A histidine on the target, a type 11 methyltransferase from Pseudomonadota, meets a nanobody's CDR3 loop backbone to backbone, in a site that mixes aromatic and acidic side chains.

The target sequence is: MFSATLLGRHEAVYLYCPACDHLYVDAPTWLDEAYSEAIAAEDTDIAARNVFMALRIAAIGYFVLGDRGQGKYTDVAGGYGLLTRLLRDFGFDCYWSDPYAQNLFARGFESHPGQGPHLAVSAIEALEHTTQPLDFIRESLAAHPSDVFIFSTAVFPDNRPPRPEQWSYYAFDTGQHIAFFSRQGLERLARRLGMHYQVSGRLHLFSKRRLPNWRLWLAGHPLLIVPLALFAAWRLGSRRGRDQRMLRRRAEAPRAG

The starting nanobody is: EVQLVESGGGLVQPGGSLTLSCAASGFTFSSFEMAWYRQAPGKKRELVAGISKSGRTGYMDSVKGRFTISRDNAKNSVYLQMNSLRAEDTAVYYCARVLMYDYAGGSVFGSWGQGTLVTVSS

Folding the sequences together gives this model.
Amino acid sequence: MFSATLLGRHEAVYLYCPACDHLYVDAPTWLDEAYSEAIAAEDTDIAARNVFMALRIAAIGYFVLGDRGQGKYTDVAGGYGLLTRLLRDFGFDCYWSDPYAQNLFARGFESHPGQGPHLAVSAIEALEHTTQPLDFIRESLAAHPSDVFIFSTAVFPDNRPPRPEQWSYYAFDTGQHIAFFSRQGLERLARRLGMHYQVSGRLHLFSKRRLPNWRLWLAGHPLLIVPLALFAAWRLGSRRGRDQRMLRRRAEAPRAG
Amino acid sequence: EVQLVESGGGLVQPGGSLTLSCAASGFTFSSFEMAWYRQAPGKKRELVAGISKSGRTGYMDSVKGRFTISRDNAKNSVYLQMNSLRAEDTAVYYCARVLMYDYAGGSVFGSWGQGTLVTVSS
């Protein structure tokens, strides 16, 4: 465990959990400042990050999960909804869930009770914002029943916490990252959930049944992600036009029940 | 099932004091960060105070020195002592179990109670 200064003025204590094999922050005092509009505006990576995650999820959905047009997905902690919009543009039936963020890009495609079972639920760059990953995943899967949970988060480079000055993912300047994981810690988390842990490129997967490793390797290969995702999009057909027509019909029926 | 029940709200004169309580059930209370939020009419819900698993506290700037958050893990309860109340403190106050802090919009992903109304009237 160690201490660091966040946002130039807040002392934070980083605590290590040996049973969970993860590191977390024990001090909520700066959270309103850390999530200010000024700090959010500095995230210039948001578009590229979402494009690359959409490509990776498209490759997995089609080639690993076998989606042929009937699968459903929900992106939890989905922020502004850009990932959901991109996946729908690739032909995937993806919905958005974030109880507190503003939905800018996936309006009309918010998740709701009665959507039916999901092929996967995603939580992209989400686990570093919770000190309770087990409960977050359980509650996400209870709200959106699925056998597969797809997520991204950086893991310790050498399966142990780096020194504070050696790892930029701690993000002391923004104060937004409050939890950090090893690969072994993620394996333990999957076992506590009764799920298997597998990896496809930069994406982590928890699944109730073991997925074919050779397909995960193909879907995550740096040279294959883009061709596979584009093939999936070609096979499924973009939902952009369908979605636009559906939203127009909703706007034209002001009293329809 | 997670349940959070707030109590202790009411009508108070400016400069007065109130203690809000939140009784929690359905989860391992000592394992979670807890928070108080408030929502004034026509405004967004905002973080008032937070308390970590180990009892470390944080406050929004406008309530520092006036409000004190505390927890009692034996009673599965979190409290908000509000002193030197002002008219701008009038709001519905919510107890929250914190799961996640959303970096994109300043949101907290968690469970909420039903709220208790605090009115500060001159």
């Amino acid at each position: 465990m160690f201490s660091a200064t966040l946002l130039g003025r807040h002392e934070a204590v980083y605590l290590y959990c040996p049973a969970c094999d993860h590191l977390y922050v024990d001090a909520p005092t700066w959270l309103d400042e850390a999530y200010s509009e000024a700090i959010a505006a500095e995230d210039t990576d948001i578009a590229a990050r979402n494009v690359f995650m959409a490509l990776r999820i498209a490759a997995i959905g089609y080639f690993v999960l076998g989606d042929r047009g009937q699968g459903k997905y929900t992106d939890v902690a989905g922020g502004y909804g850009l990932l959901t919009r991109l996946l729908r543009d690739f032909g995937f039936d993806c919905y958005w869930s974030d109880p507190y963020a503003q939905n800018l890009f996936a309006r009309g495609f918010e998740s709701h009770p009665g959507q039916g079972p999901h092929l996967a639920v995603s939580a992209i760059e989400a686990l570093e914002h919770t000190t309770q990953p087990l409960d977050f995943i359980r509650e996400s899967l209870a709200a959106h029943p699925s056998d597969v949970f797809i997520f991204s988060t950086a893991v310790f480079p050498d399966n142990r916490p780096p020194r504070p000055e050696q790892w930029s993912y701690y993000a002391f300047d923004t104060g937004q990252h409050i939890a950090f994981f090893s690969r072994q810690g993620l394996e333990r988390l999957a076992r506590r959930l009764g799920m298997h842990y597998q990896v496809s490129g930069r994406l982590h997967l928890f699944s109730k049944r073991r997925l074919p490793n050779w397909r995960l390797w193909l879907a995550g290969h740096p040279l294959l992600i883009v061709p596979l995702a584009l093939f999936a999009a070609w096979r499924l057909g973009s939902r952009r036009g369908r979605d636009q027509r559906m939203l127009r019909r909703r706007a034209e029926a002001p009293r329809a029940g | 099932e997670v349940q959070l029940v707030e109590s202790g709200g009411g009508l108070v004169q400016p400069g007065g004091s109130l203690t809000l309580s939140c009784a929690a059930s359905g989860f391992t209370f000592s394992s979670f960060e807890m928070a108080w939020y408030r929502q004034a009419p026509g405004k967004k819900r905002e973080l008032v105070a937070g308390i970590s698993k180990s009892g470390r506290t944080g406050y929004m700037d406008s309530v520092k020195g006036r409000f004190t958050i505390s927890r009692d893990n034996a009673k599965n309860s979190v409290y908000l002592q509000m002193n030197s109340l002002r008219a701008e403190d009038t709001a519905v106050y919510y107890c929250a179990r914190v799961l996640m802090y959303d970096y994109a919009g300043g949101s907290v992903f968690g469970s909420w109670g039903q709220g208790t109304l605090v009115t500060v009237s001159s």

Every structure and binding outcome here is computed, not measured. Numbering is sequential along each chain and follows no antibody scheme. Each design makes substitutions in the current lead, the best binder so far, and they carry forward only if it takes over.

Binder Phe32, in CDR1, rests against target Gln132 and Asp135. Would p.Phe32Arg make binding worse or better? Worse, by prediction. No reliable pose emerges, but this spot may suit a flat ring better than a flexible, charged chain.

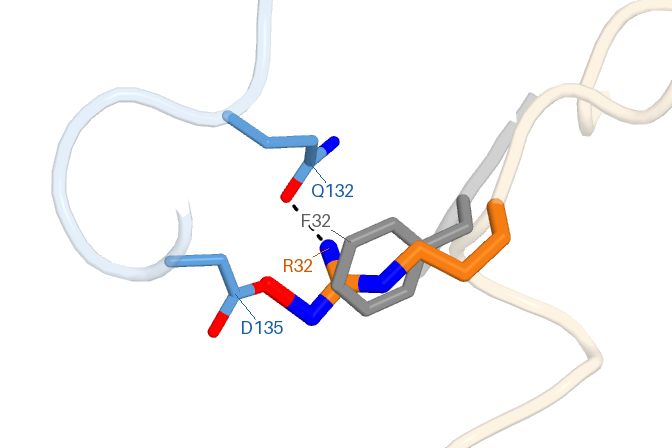
Substitution p.Phe32Arg, with the old side chain gray, the new one orange, and target Gln132 and Asp135 blue. In every panel, a dashed line is a polar contact in that particular model; the text counts only contacts that most of the models share.

In CDR3, Met100 nestles among target Ala77, Ala126, His129, Thr130 and Phe136, while binder Asp102 lies near the like-charged target Asp98. Is the p.Met100Gln, p.Asp102Phe variant a stronger binder? No, it is predicted to be weaker, and its placement is uncertain. Putting a polar amide in a largely nonpolar pocket could be costly, though either substitution may be responsible.

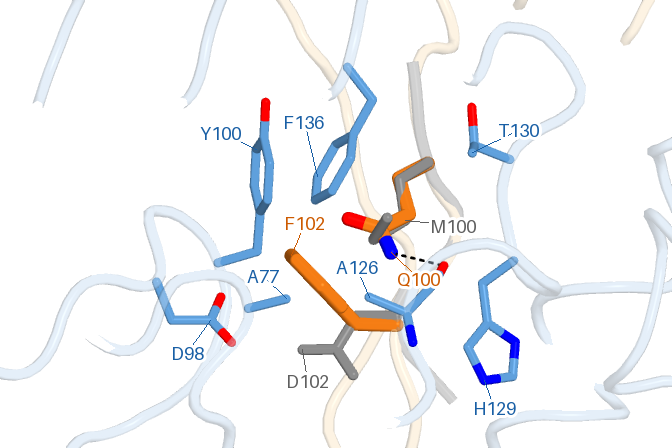
Substitutions p.Met100Gln and p.Asp102Phe, with target Ala77, Asp98, His129 and Phe136.

Binder Gly106 only grazes target Tyr35. Any binding benefit from p.Gly106Ser? No predicted benefit and no harm, so glycine stays. Serine reaches target Tyr100, while gains and losses elsewhere may cancel out.

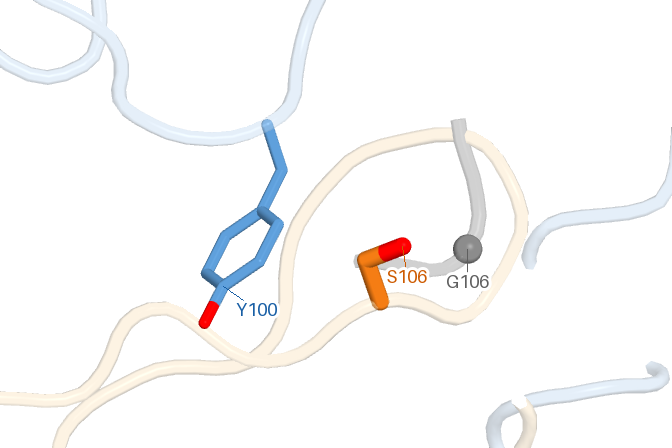
Substitution p.Gly106Ser beside target Tyr100, with the old binder overlaid on the new pose.

Binder Leu99 touches target Asp135 and makes a backbone hydrogen bond to Thr130. Binder Tyr101 lies against target Leu31, Tyr35 and Ile178 and pairs backbones with His129. Would p.Leu99Tyr with p.Tyr101Arg weaken or strengthen binding? The prediction is weaker binding, with no dependable pose. Arginine may suit that hydrophobic patch poorly, or the new tyrosine may crowd its neighbors.

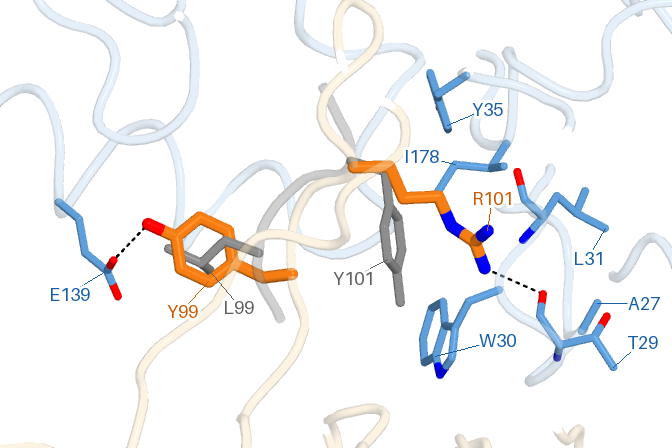
Substitutions p.Leu99Tyr and p.Tyr101Arg, with target Leu31, Tyr35, Glu139 and Ile178.

Binder Gly105 brushes target Tyr35, and binder Phe109 sits on target Pro99 and Phe136. Is the p.Gly105Ser, p.Phe109Tyr variant a stronger binder? Yes, stronger in the model, and it becomes the current lead. The serine meets target Tyr100 and Ala101, and the tyrosine adds target Ala77 and Asp98. Broader CDR3 contact probably helps, but the credit cannot be divided.

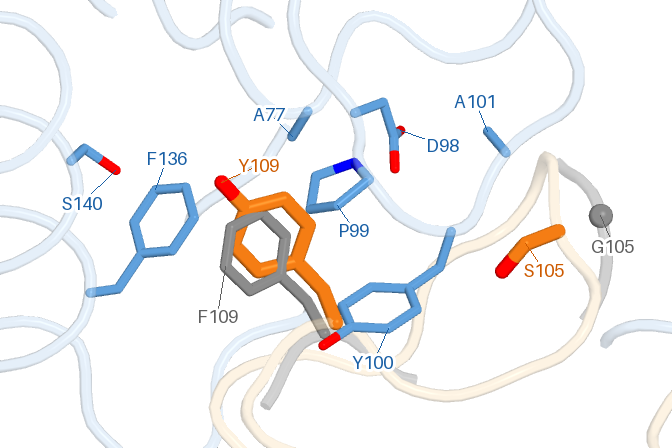
Substitutions p.Gly105Ser and p.Phe109Tyr, with target Ala77, Asp98, Tyr100, Ala101 and Phe136.

In CDR2, Arg56 leans on target Asp26 and forms a salt bridge with it. Any benefit from p.Arg56Lys? Yes, a predicted benefit, and the current lead now includes it. Lysine keeps the bridge and touches target Ala27, while framework residues Arg45, Leu47 and Met60 gain contacts. The slimmer cation may let the nanobody settle closer.

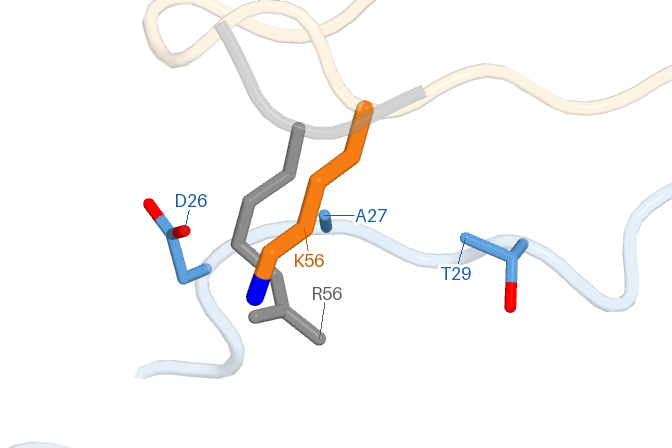
Substitution p.Arg56Lys, with target Asp26, Ala27 and Thr29.

At the base of CDR3, Arg97 forms a salt bridge with target Glu139. Would p.Arg97His make binding worse or better? Far worse, as computed, and the binder cannot be placed with confidence. Histidine is shorter and mostly uncharged at neutral pH, so it probably cannot sustain the bridge.

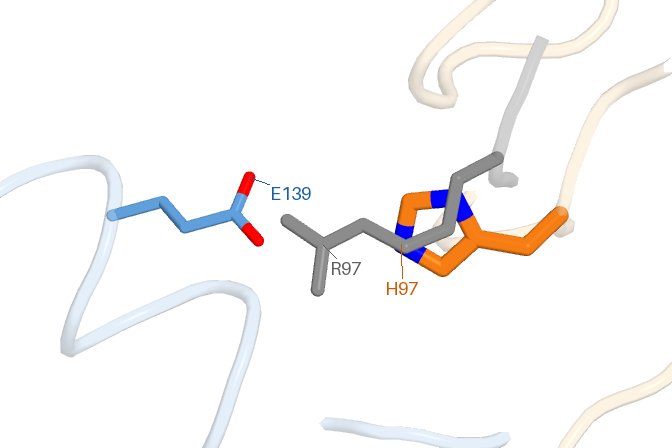
Substitution p.Arg97His beside target Glu139.

Gly50 in CDR2 scarcely reaches target Leu31, while binder Tyr101 now contacts target Pro28, Leu31, His129, Thr131 and Ile178. Is the p.Gly50Arg, p.Tyr101Pro variant a stronger binder? No, it is predicted to be far weaker, with no trustworthy pose. Proline lacks both the aromatic ring and a backbone amide hydrogen, which could undo these contacts, but arginine's bulk may also interfere.

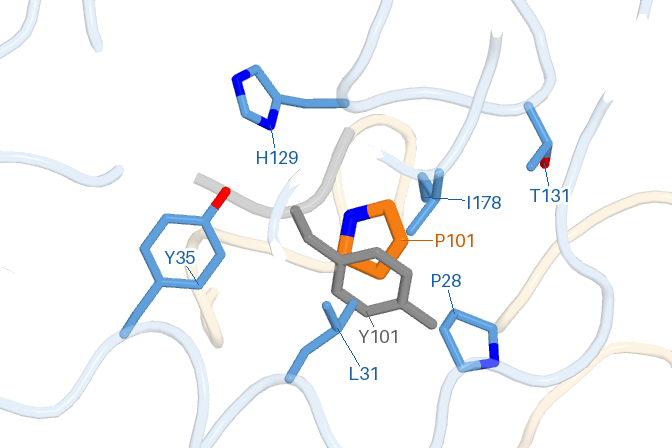
Substitution p.Tyr101Pro, with target Pro28, Leu31, His129, Thr131 and Ile178.

Binder Phe32 still lies on target Gln132 and Asp135, and binder Tyr109 on target Pro99 and Phe136. Any benefit from p.Phe32Tyr with p.Tyr109Phe? Yes, a computed benefit, making this the current lead. Tyr32 keeps the ring's contacts and adds a hydrogen bond to target Asp135, while the restored Phe109 meets target Phe136 and Glu139. Binder Leu99 gains a backbone bond with target Gln132, although binder Lys56 loses its salt bridge. The new hydrogen bonds plausibly help, but neither substitution is tested alone.

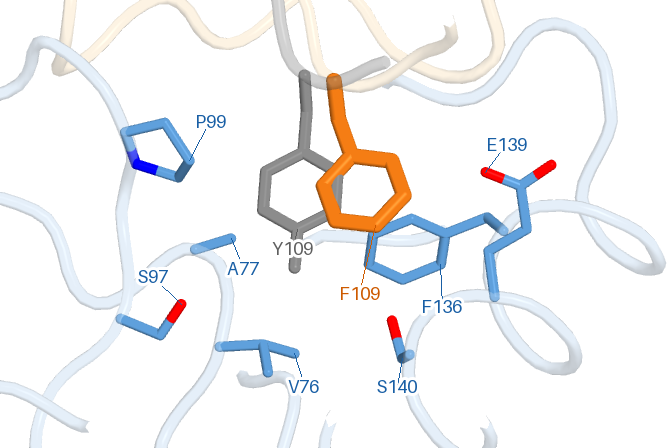
Substitution p.Tyr109Phe, with target Pro99, Phe136 and Glu139.

Tyr59 in CDR2 skims target Asp32, while Ser107 in CDR3 touches target Tyr100 and makes a backbone hydrogen bond to Tyr35. Would p.Tyr59Asn with p.Ser107Trp hurt or help? It hurts predicted binding greatly. Tryptophan may be too large here, but the pose is too uncertain to show the cause.

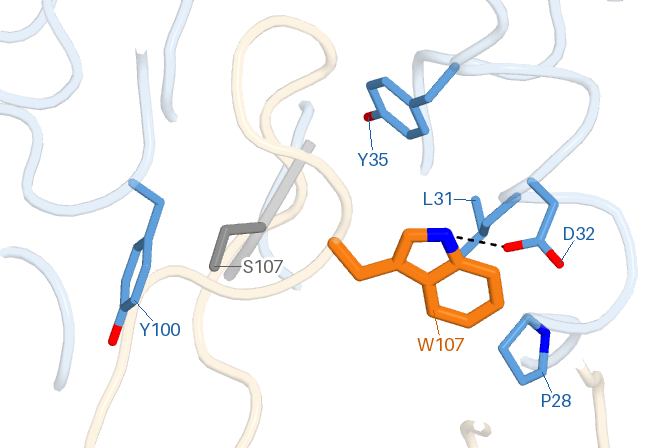
Substitution p.Ser107Trp, with target Leu31, Asp32, Tyr35 and Tyr100.

Ser54 in CDR2 hydrogen-bonds to target Asp26, and binder Ser105 touches target Tyr100 and Ala101. Is the p.Ser54Arg, p.Ser105Tyr variant a stronger binder? No, it is much weaker in the model. Arginine contacts target Leu15 and Asp26 without the hydrogen bond, and tyrosine trades target Tyr100 for Tyr80. Framework Arg45 and Met60 lose contacts, suggesting that the added bulk disturbs the fit.

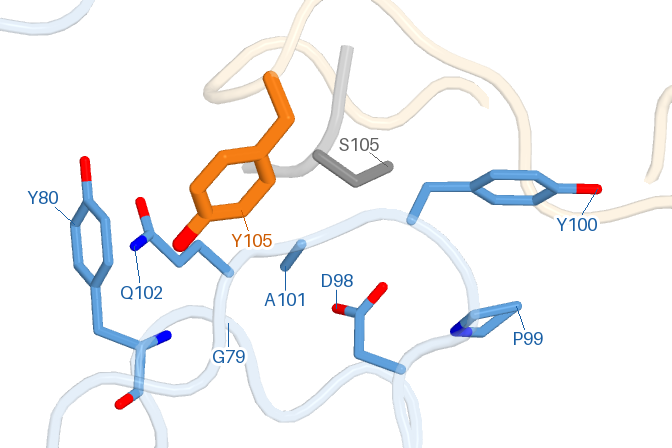
Substitution p.Ser105Tyr, with target Tyr80, Tyr100 and Ala101.

Binder Asp102 remains near target Asp98, and binder Tyr103 spreads over target Ala34, Tyr35, His129 and Gln176. Any benefit from p.Asp102Ser with p.Tyr103Pro? None: the pair is a large predicted liability. Serine makes little contact, and proline keeps only target His129. Losing the ring may outweigh any relief from charge repulsion.

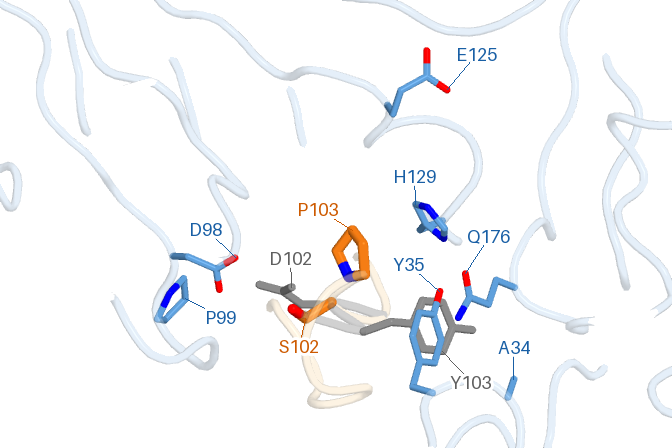
Substitutions p.Asp102Ser and p.Tyr103Pro, with target Tyr35, Asp98, His129 and Gln176.

Binder Arg97 pairs with target Glu139, while binder Ala104 hardly meets target Gly79. Would p.Arg97Lys with p.Ala104Gly make binding worse or better? Far worse, by prediction. Lysine keeps the salt bridge, glycine has no lasting contact, and binder Phe109 leaves target Glu139. These small changes do not explain so large a drop, though arginine's shape or added loop flexibility could matter.

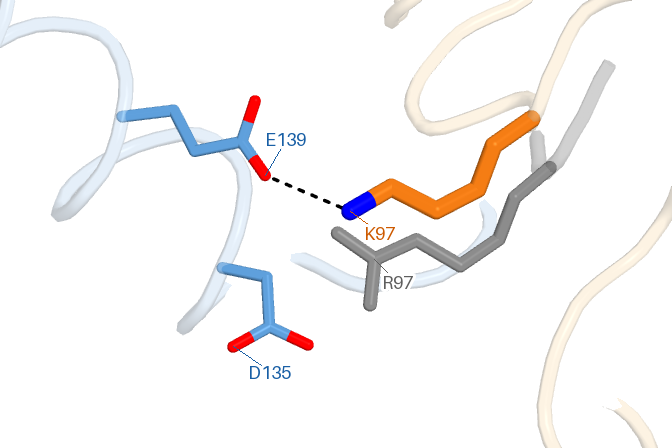
Substitution p.Arg97Lys, with target Asp135 and Glu139.

Binder Leu99 pairs backbones with target Thr131 and Gln132, and rests on Gln132, Asp135 and Glu139. Is the p.Leu99Thr variant a stronger binder? No, it is expected to be far weaker. The backbone bonds survive, but neither threonine nor binder Phe109 touches target Glu139. Leucine's longer nonpolar side chain probably fills this space better.

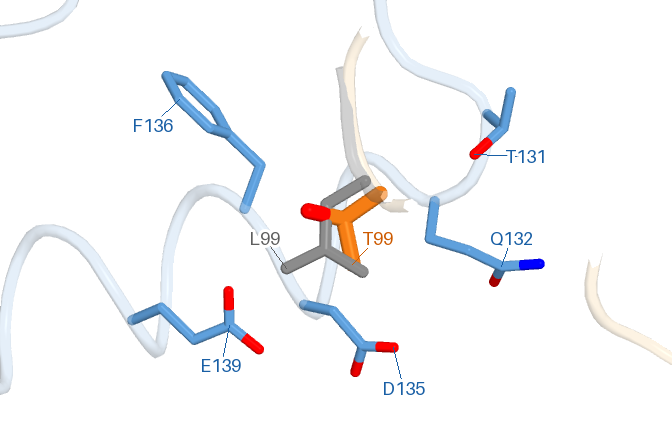
Substitution p.Leu99Thr, with target Thr131, Gln132, Asp135 and Glu139.

Ser31 in CDR1 makes a backbone hydrogen bond to target Gln132, and binder Ser105 sits by target Tyr100 and Ala101. Any benefit from p.Ser31Tyr with p.Ser105Val? None, as the model makes it a liability. The backbone bond persists, but valine exchanges target Tyr100 for Gly79 and Tyr80, and binder Ser54 loses its bond to target Asp26. The branched side chain may displace the loop, though tyrosine could share the blame.

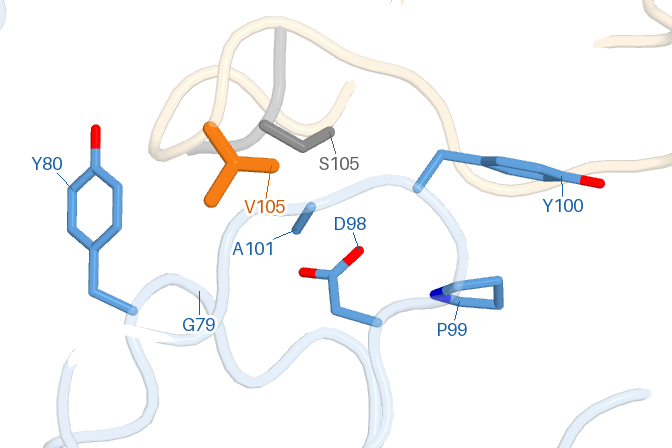
Substitution p.Ser105Val, with target Gly79, Tyr80, Tyr100 and Ala101.

Binder Asp102 faces the negative charge of target Asp98, and binder Val108 just reaches target Tyr35. Would p.Asp102Met with p.Val108Trp weaken or strengthen binding? Computed binding is much weaker. Methionine finds target Ala77 and His129, and tryptophan finds target Tyr100, but the pose shifts and framework Leu47 leaves target Leu31 and Tyr35. The local gains seem to come at the expense of the wider fit.

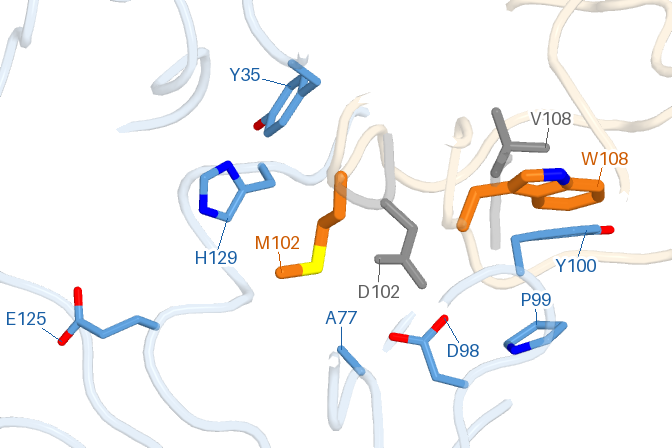
Substitutions p.Asp102Met and p.Val108Trp, with target Ala77, Asp98, Tyr100 and His129.

Lys53 in CDR2 lightly brushes target Tyr24 and Asp26, while binder Ser105 contacts target Tyr100 and Ala101. Is the p.Lys53Tyr, p.Ser105Ala variant a stronger binder? No, it is predicted to be far weaker. Tyrosine settles on target Tyr24 and Asp26, but alanine retains only target Ala101, and binder Arg45 loses its hydrogen bond to target Tyr100. A looser hold on that ring may contribute.

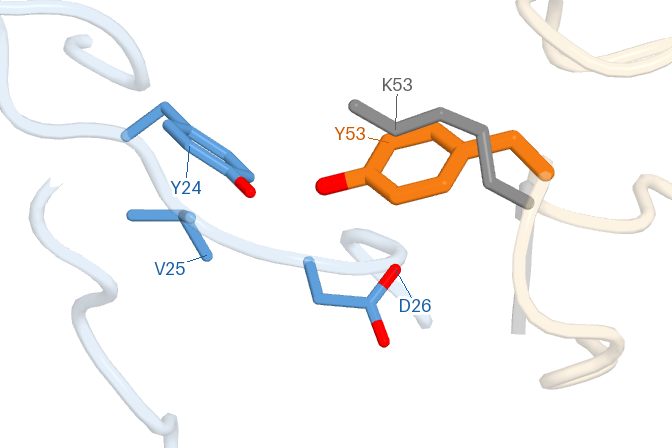
Substitution p.Lys53Tyr, with target Tyr24, Val25 and Asp26.

The best design overall carries p.Phe32Tyr, p.Arg56Lys and p.Gly105Ser, with position 109 back at phenylalanine. It ranks far above the start in predicted binding, and its interface is modelled with confidence.

Its sequence is: EVQLVESGGGLVQPGGSLTLSCAASGFTFSSYEMAWYRQAPGKKRELVAGISKSGKTGYMDSVKGRFTISRDNAKNSVYLQMNSLRAEDTAVYYCARVLMYDYASGSVFGSWGQGTLVTVSS

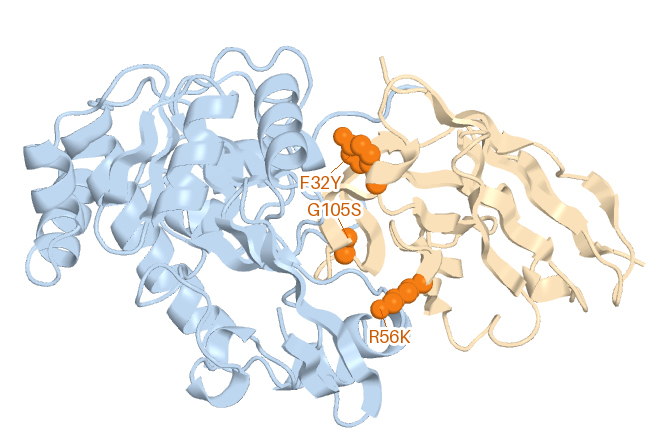
The final complex, with the target pale blue, the binder pale orange, and side chains that differ from the start as orange spheres.

The predictions favor an interface carried by CDR3. Single substitutions give the clearest support for arginine at binder position 97, opposite target Glu139, and leucine at 99. In the other loops they favor lysine over arginine at 56 and an aromatic ring at 32, where tyrosine can also bond to target Asp135.

Paired substitutions suggest, less firmly, keeping the binder's nonpolar Met100 and aromatic Tyr101 and Tyr103 around target His129, with small, polar serines at 54, 105 and 107. The predictions discourage proline in CDR3 and bulk in place of those serines. Even replacing binder Asp102, despite its like-charged neighbor, brings no predicted gain in any pairing tried.